# Designing a minibinder for an actinomycete membrane protein

The target is an integral membrane protein from Actinomycetes.

Target sequence: MTTATITVRSAPSRRWDRIGRGLMALNSAVTFAVFINGFFLMADASDDRMMVEGWRTFGYLVFSAMWAMLAYRPRRVPAIWEMVIFHKAAATVLAFTILDTTEGMQSSVTDTTVAALTIFAYIVCRGWQSWRVIKRDDAPANAL

Starting binder: SLEEAKKIAKDTVEEVASDLAEVIANSSDDEDNEEDLHAFPTTLSNALIKGLEAAFKILKILREEKKQ

Predicted structure:
């Protein structure tokens, strides 16, 4: 019986792949703008908040780069999809536990939005197929 | 000044967004040429450098203005 092994592995439709990649490119561009805006916020930060604001601001640059990589080669970047989704989902959960704060309310809108877009793009781009890059390296190079 | 910092921010965001969008849009599903294989890492690295340079310039401008 050969029908018991359903291959869930399939190439995404070209249209849906382009939509997901476009959303990741948009996330990258917007987050880069947020990174730049973060330095305006740091300029107003108190001395005891400066390092925390800096860490947050530089984090935006890192995520901008990761979303750009997801837009560039969505099935060639193992682990990046999952790490981005985890971070933004965890931040979303935290934001909902502190909605009575200004930062909690703002993050509940922004982090939920980017998490949802990244999860959607993950599905329509078949982002989990990125792990095949590692599996395909069971070739003779490993024998050396 | 604040207006100078805003201009730096606007110009940098537009330039970086345009550069990355172009290299991503020009990437082909079918086959990458050698120039395309180098274009994305180069463009991304330049974007990061441009972003950092612009960001610290903005911070310097605004922190000096605030001291006055």

All structures and binding changes here come from computer predictions, not measurements.

## Design 1

You need a binder at least as good as the starting design, the current lead. Does Gly51 to Thr clear that bar? No, its predicted binding falls short. Gly51, in the binder's second helix, grazes the target's Phe32, Phe35 and Ile36. Threonine yields no reliable pose, perhaps because its hydroxyl suits this greasy patch poorly.

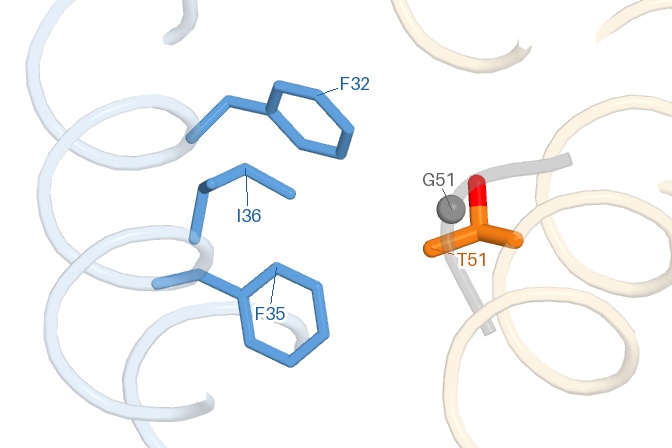
Gly51 to Thr near target Phe32, Phe35 and Ile36, with the old side chain gray, the new one orange and target residues blue. Throughout, dashed lines are the polar contacts of just the one model drawn; the text follows the consensus of the predictions, so the two can differ.

## Design 2

In which direction do Ala5 to Val and Ala9 to Trp together push binding? Sharply downward, the model predicts. Both alanines, in the first helix, rest against target Phe40, and the variant has no dependable placement. Larger side chains may crowd that ring, though this pairing cannot separate their effects.

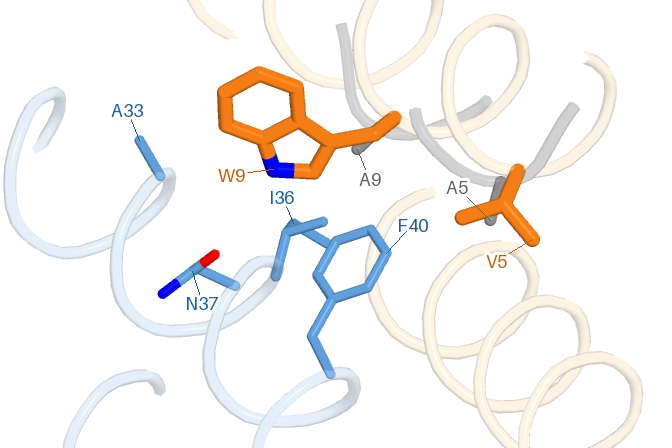
Ala5 to Val and Ala9 to Trp near target Ala33, Ile36, Asn37 and Phe40.

## Design 3

Is Leu59 to Phe an improvement or a regression? Neither; predicted binding is on par with the current lead, which stays. Leu59, in the second helix, lies against target Phe39, Met42 and Ala43. Phenylalanine keeps these neighbors and also reaches Met50, suggesting room for a larger hydrophobic group but little reward.

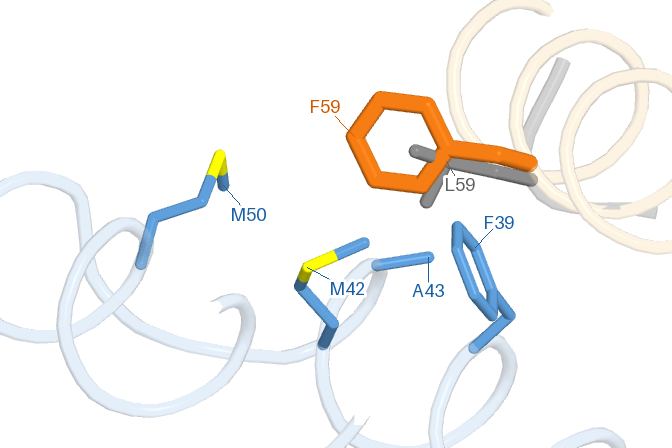
Leu59 to Phe near target Phe39, Met42, Ala43 and Met50.

## Design 4

Is Leu48 to Tyr likely to harm binding? No, it is predicted to be neutral, and is not kept. Like leucine, tyrosine at this second-helix position touches target Leu61. It also meets Ala65 and hydrogen-bonds to its backbone, while binder Asp32 gains a salt bridge to target Arg76. Extra contacts bring no clear benefit here.

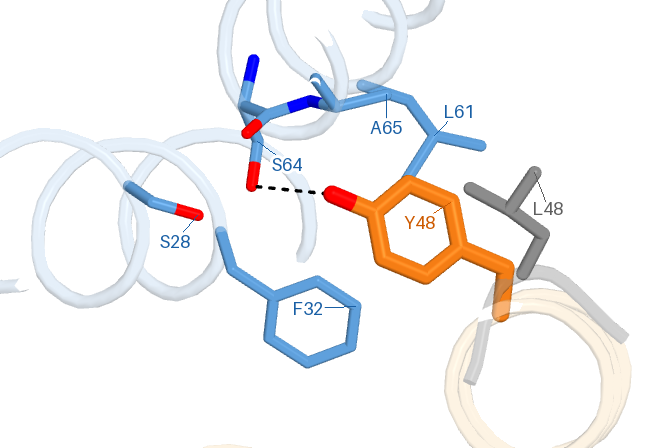
Leu48 to Tyr near target Ser28, Phe32, Leu61, Ser64 and Ala65.

## Design 5

True or false: Ser27 to Ala with Ala54 to Met weakens binding. True, it is predicted to become far weaker. Ser27, in the binder's loop, hydrogen-bonds to target Arg21 and touches Tyr72, while Ala54, in the second helix, skims target Ile36. The variant cannot be placed confidently. The missing hydroxyl, methionine's bulk or both could be responsible.

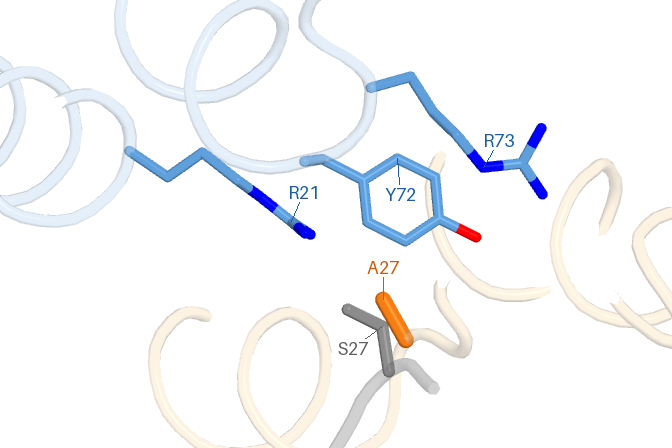
Ser27 to Ala near target Arg21, Tyr72 and Arg73.

## Design 6

With Leu20 to Phe, would the binder lose grip on the target? Yes, its grip is expected to loosen. Leu20, in the first helix, only brushes target Ser28, and phenylalanine leaves the pose uncertain. Such slight contact explains little, though a rigid ring might disturb the binder's own packing.

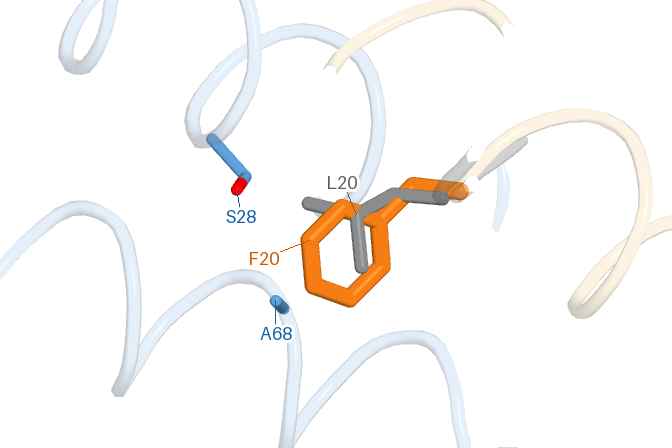
Leu20 to Phe near target Ser28 and Ala68.

## Design 7

Does Val16 to Ile at least match the current lead? No, it falls short in predicted binding. Val16, in the first helix, sits against target Phe32. Isoleucine adds just one carbon, yet no convincing pose emerges, suggesting an already snug fit.

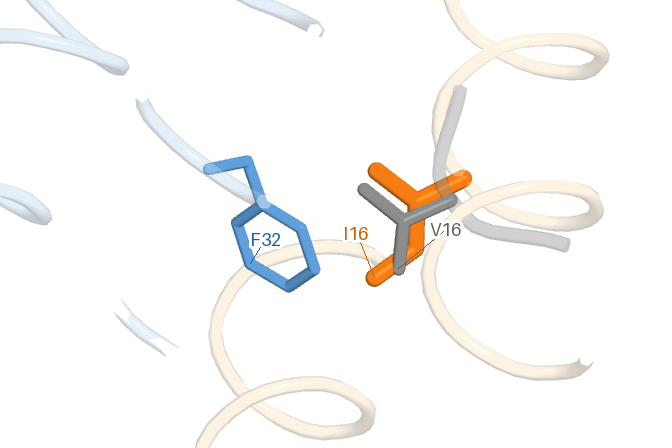
Val16 to Ile beside target Phe32.

## Design 8

Which way does Ala5 to Lys move binding? Steeply downward, by prediction. Alanine offers target Phe40 a compact methyl group, whereas the lysine variant has no trustworthy pose. A long, charged side chain probably fits badly so close to the ring.

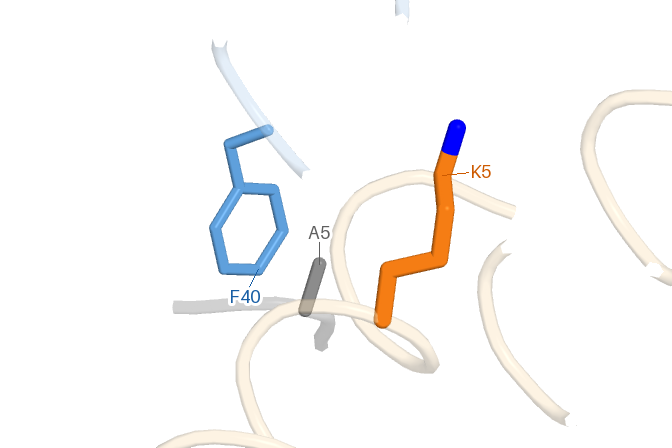
Ala5 to Lys beside target Phe40.

## Design 9

Is Phe40 to Tyr with Lys66 to Tyr an improvement or a regression? A large predicted regression. The binder's own Phe40, in its second helix, nestles against target Ala68, Met69 and Tyr72, and its Lys66 hydrogen-bonds to the backbone of target Ala43. The variant's placement is unresolved. Burying a hydroxyl or losing that bond could hurt, but neither mutation is tested alone.

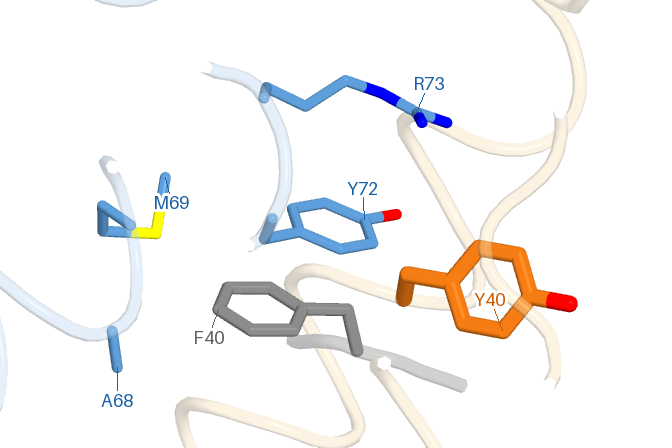
Binder Phe40 to Tyr near target Ala68, Met69, Tyr72 and Arg73.

## Design 10

Are Leu48 to His and Leu62 to Tyr together likely to harm binding? Yes, the pair is predicted to be harmful. Along the second helix, Leu48 meets target Leu61, and Leu62 meets target Phe40 and Ala43. With more polar rings in both places, the model finds no firm pose. Position 48 tolerates tyrosine, but that does not tell us which mutation matters here.

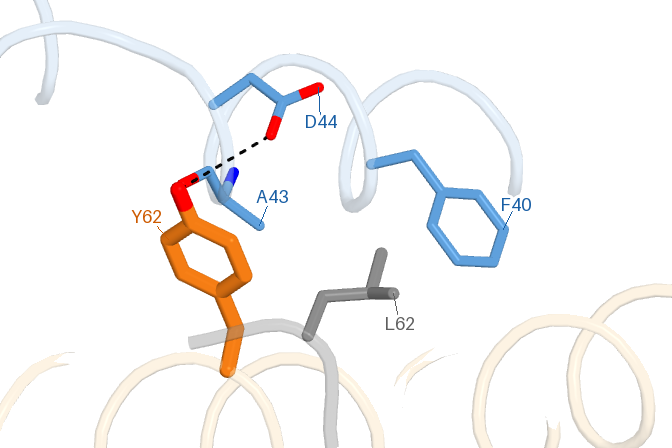
Leu62 to Tyr near target Phe40, Ala43 and Asp44.

## Design 11

True or false: Ile58 to Leu makes a weaker binder. True, according to the prediction. Ile58, in the second helix, presses against target Phe40, and leucine gives no reliable arrangement. The two residues are equal in size and similarly hydrophobic, so branching probably matters.

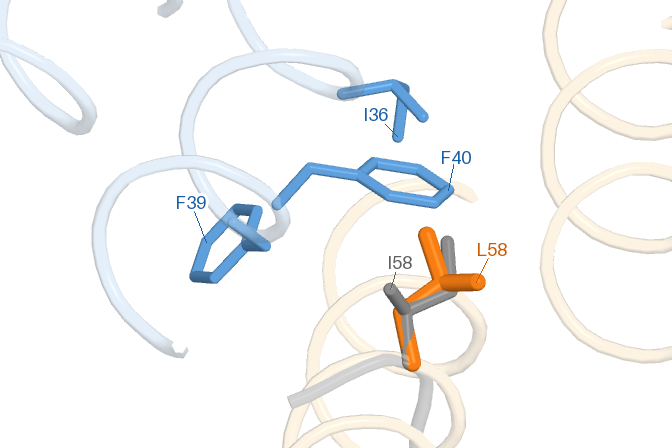
Ile58 to Leu near target Ile36, Phe39 and Phe40.

## Design 12

Would Pro41 to Ser cost the binder its grip? No, its predicted grip tightens, and this design becomes the current lead. Neither residue at this second-helix position touches the target consistently. Elsewhere, binder Glu31 now meets target Arg73, and binder Leu37 forms a backbone hydrogen bond with target Tyr72. Proline lacks the amide hydrogen that helices use for bonding, so replacing it may let this region settle better.

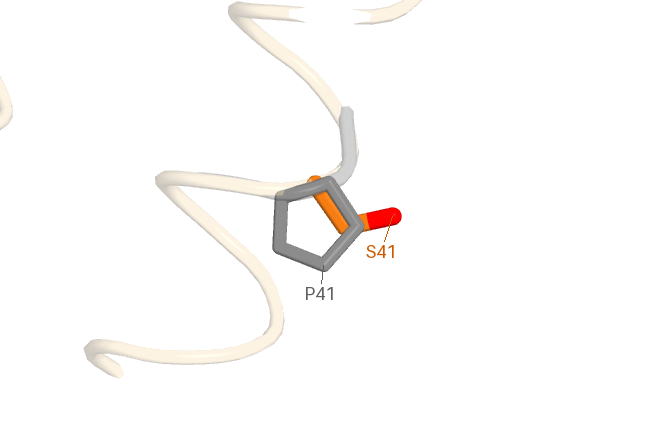
Pro41 to Ser, with no target residue close enough to draw.

## Design 13

Does Leu52 to Lys meet the bar set by the Ser41 lead? No, predicted binding falls below it. Leu52, in the second helix, lies against target Phe58 and Leu61, whereas lysine makes no lasting contact. Binder Phe56 also leaves target Phe39, and binder Asp29 loses its salt bridge to target Arg14. A charge seems ill-suited to this oily surface.

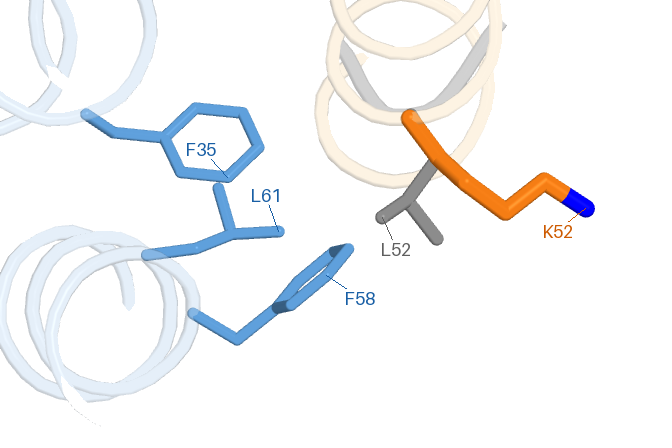
Leu52 to Lys near target Phe35, Phe58 and Leu61.

## Design 14

In which direction does Ala55 to Val push binding? Far downward in the model. Ala55, in the second helix, tucks against target Phe35 and Phe39. Valine leaves the pose in doubt, plausibly because its branched side chain needs more room than these rings allow.

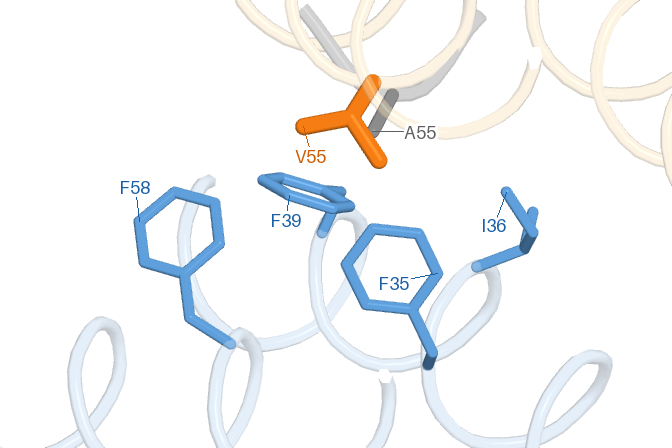
Ala55 to Val near target Phe35, Ile36, Phe39 and Phe58.

## Design 15

For binding, is Ala5 to Ile a step forward or back? A long predicted step back. Alanine's contact with target Phe40 gives way to an uncertain pose. Since hydrophobic isoleucine fares as poorly as charged lysine, size is the likelier problem.

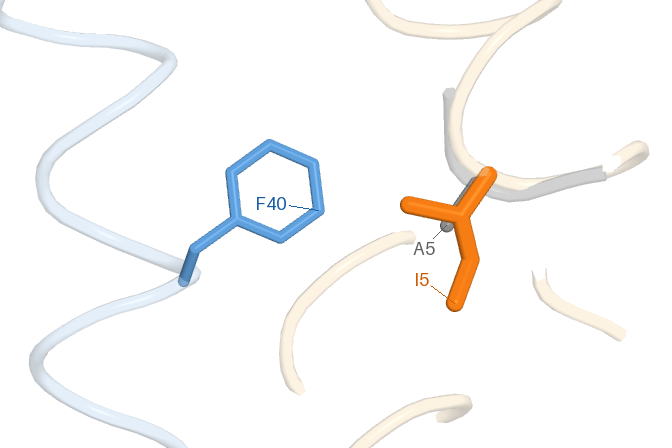
Ala5 to Ile beside target Phe40.

## Design 16

Is Ala9 to Val likely to be harmful? Yes, predicted binding drops severely. Ala9 also faces target Phe40, and even this modest enlargement prevents a confident placement. The first helix apparently needs small residues here to approach the target closely.

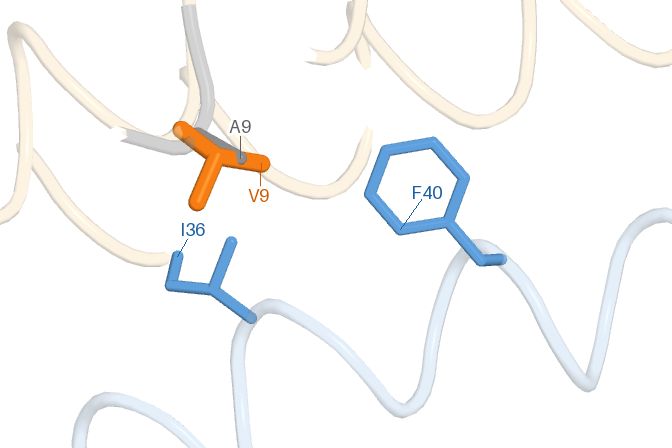
Ala9 to Val near target Ile36 and Phe40.

## Design 17

True or false: Ala55 to Pro weakens binding. True, and the predicted loss is large. Proline keeps alanine's contacts with target Phe35 and Phe39 and adds Ile36, but binder Leu52 parts from target Phe58 and Leu61. Its ring may distort the helix or, like valine, take up too much space.

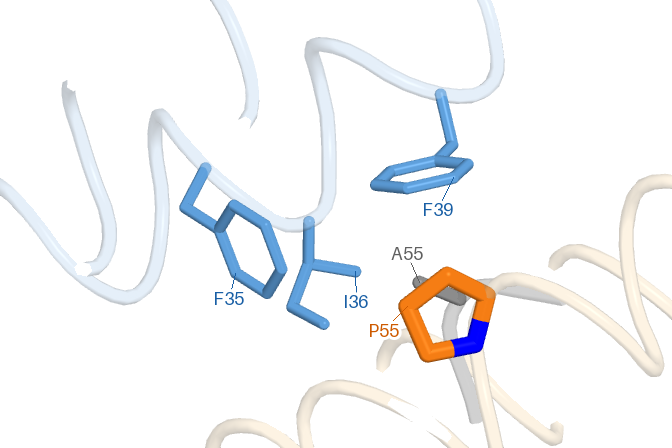
Ala55 to Pro near target Phe35, Ile36 and Phe39.

## Design 18

With Gly51 to Ile, would the binder lose grip? No, its grip is predicted to tighten, making this the current lead, with Ser41 retained. Where glycine only grazes the surface, isoleucine packs against target Phe32, Phe35 and Leu61. Binder Ser27, Asp32 and Leu37 gain contacts with target Tyr72, Arg76 and Arg73, respectively. However, binder Ala5 and Lys6 leave target Phe40, and binder Thr12 leaves target Phe32. A fully nonpolar side chain may suit this patch better than threonine, although the threonine design still carries Pro41.

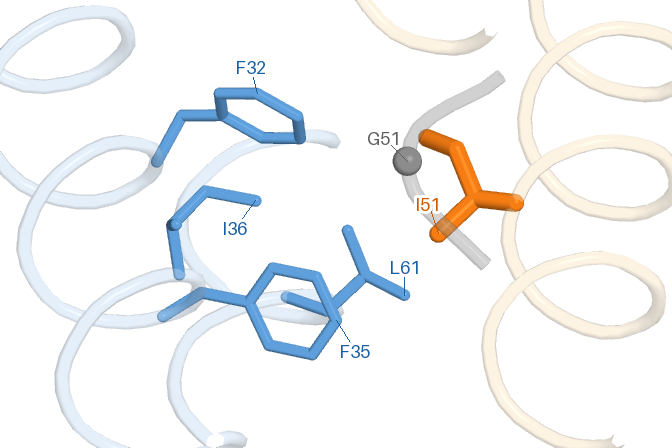
Gly51 to Ile near target Phe32, Phe35, Ile36 and Leu61.

## Design 19

Does Ile51 to Gly with Ala55 to Gly at least equal the current lead? Yes, it surpasses it in predicted binding and takes over. Isoleucine's packing and Ala55's contact with target Phe39 both fade to light touches. Binder Ala5, Lys6 and Thr12 regain their partners, while binder Ser27, Leu37 and Leu44 lose contacts with target Tyr72, Arg73 and Met69, respectively.

This variant differs from design 12 only by Ala55 to Gly and outperforms it, so that mutation is favorable alongside Gly51. Removing the methyl group may let the helices sit closer to the target.

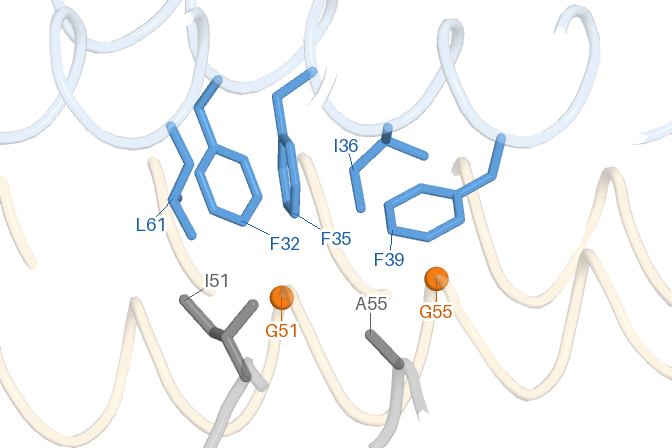
Ile51 to Gly and Ala55 to Gly near target Phe32, Phe35, Ile36, Phe39 and Leu61.

## What this target wants from a binder

Design 19 is the best overall. It carries Pro41 to Ser and Ala55 to Gly, has a confidently modelled interface, and is predicted to bind far better than the start.

Final binder: SLEEAKKIAKDTVEEVASDLAEVIANSSDDEDNEEDLHAFSTTLSNALIKGLEAGFKILKILREEKKQ

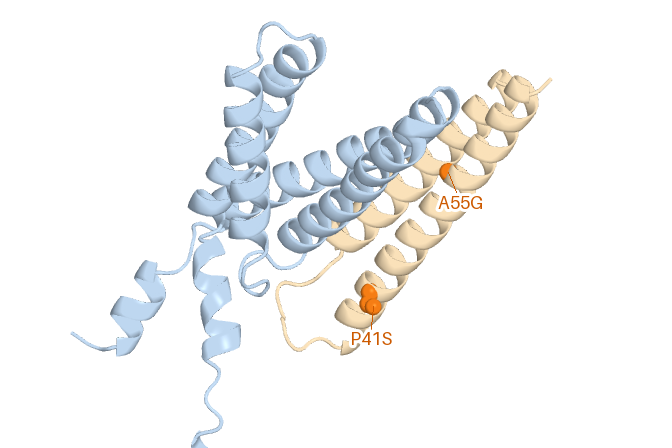
The final complex, with the target pale blue, the binder pale orange and side chains that differ from the start as orange spheres.

The predictions favor a close, mostly hydrophobic fit. Around target Phe40, they favor alanine at binder positions 5 and 9 and isoleucine at 58, with Leu62 alongside. Beside target Phe32, valine is preferred to isoleucine at 16. Near target Phe35 and Phe39, glycine at both 51 and 55 does best, although isoleucine at 51 helps when 55 is alanine.

Larger nonpolar binder residues cover the rest: Phe40 against target Ala68, Met69 and Tyr72, Leu48 and Leu52 against Leu61, Phe56 against Phe39 and Phe58, and Leu59 against Met42 and Ala43. Tyrosine at 48 and phenylalanine at 59 are tolerated without gain. At the edges, binder Glu31 and Arg63 form salt bridges with target Arg76 and Asp47, though their importance is untested.

The predictions argue against added bulk at binder positions 5, 9, 16, 20 and 55, threonine at 51, lysine at 52 and proline at 41 or 55. Overall, they reward a well-seated pair of helices more than additional contacts.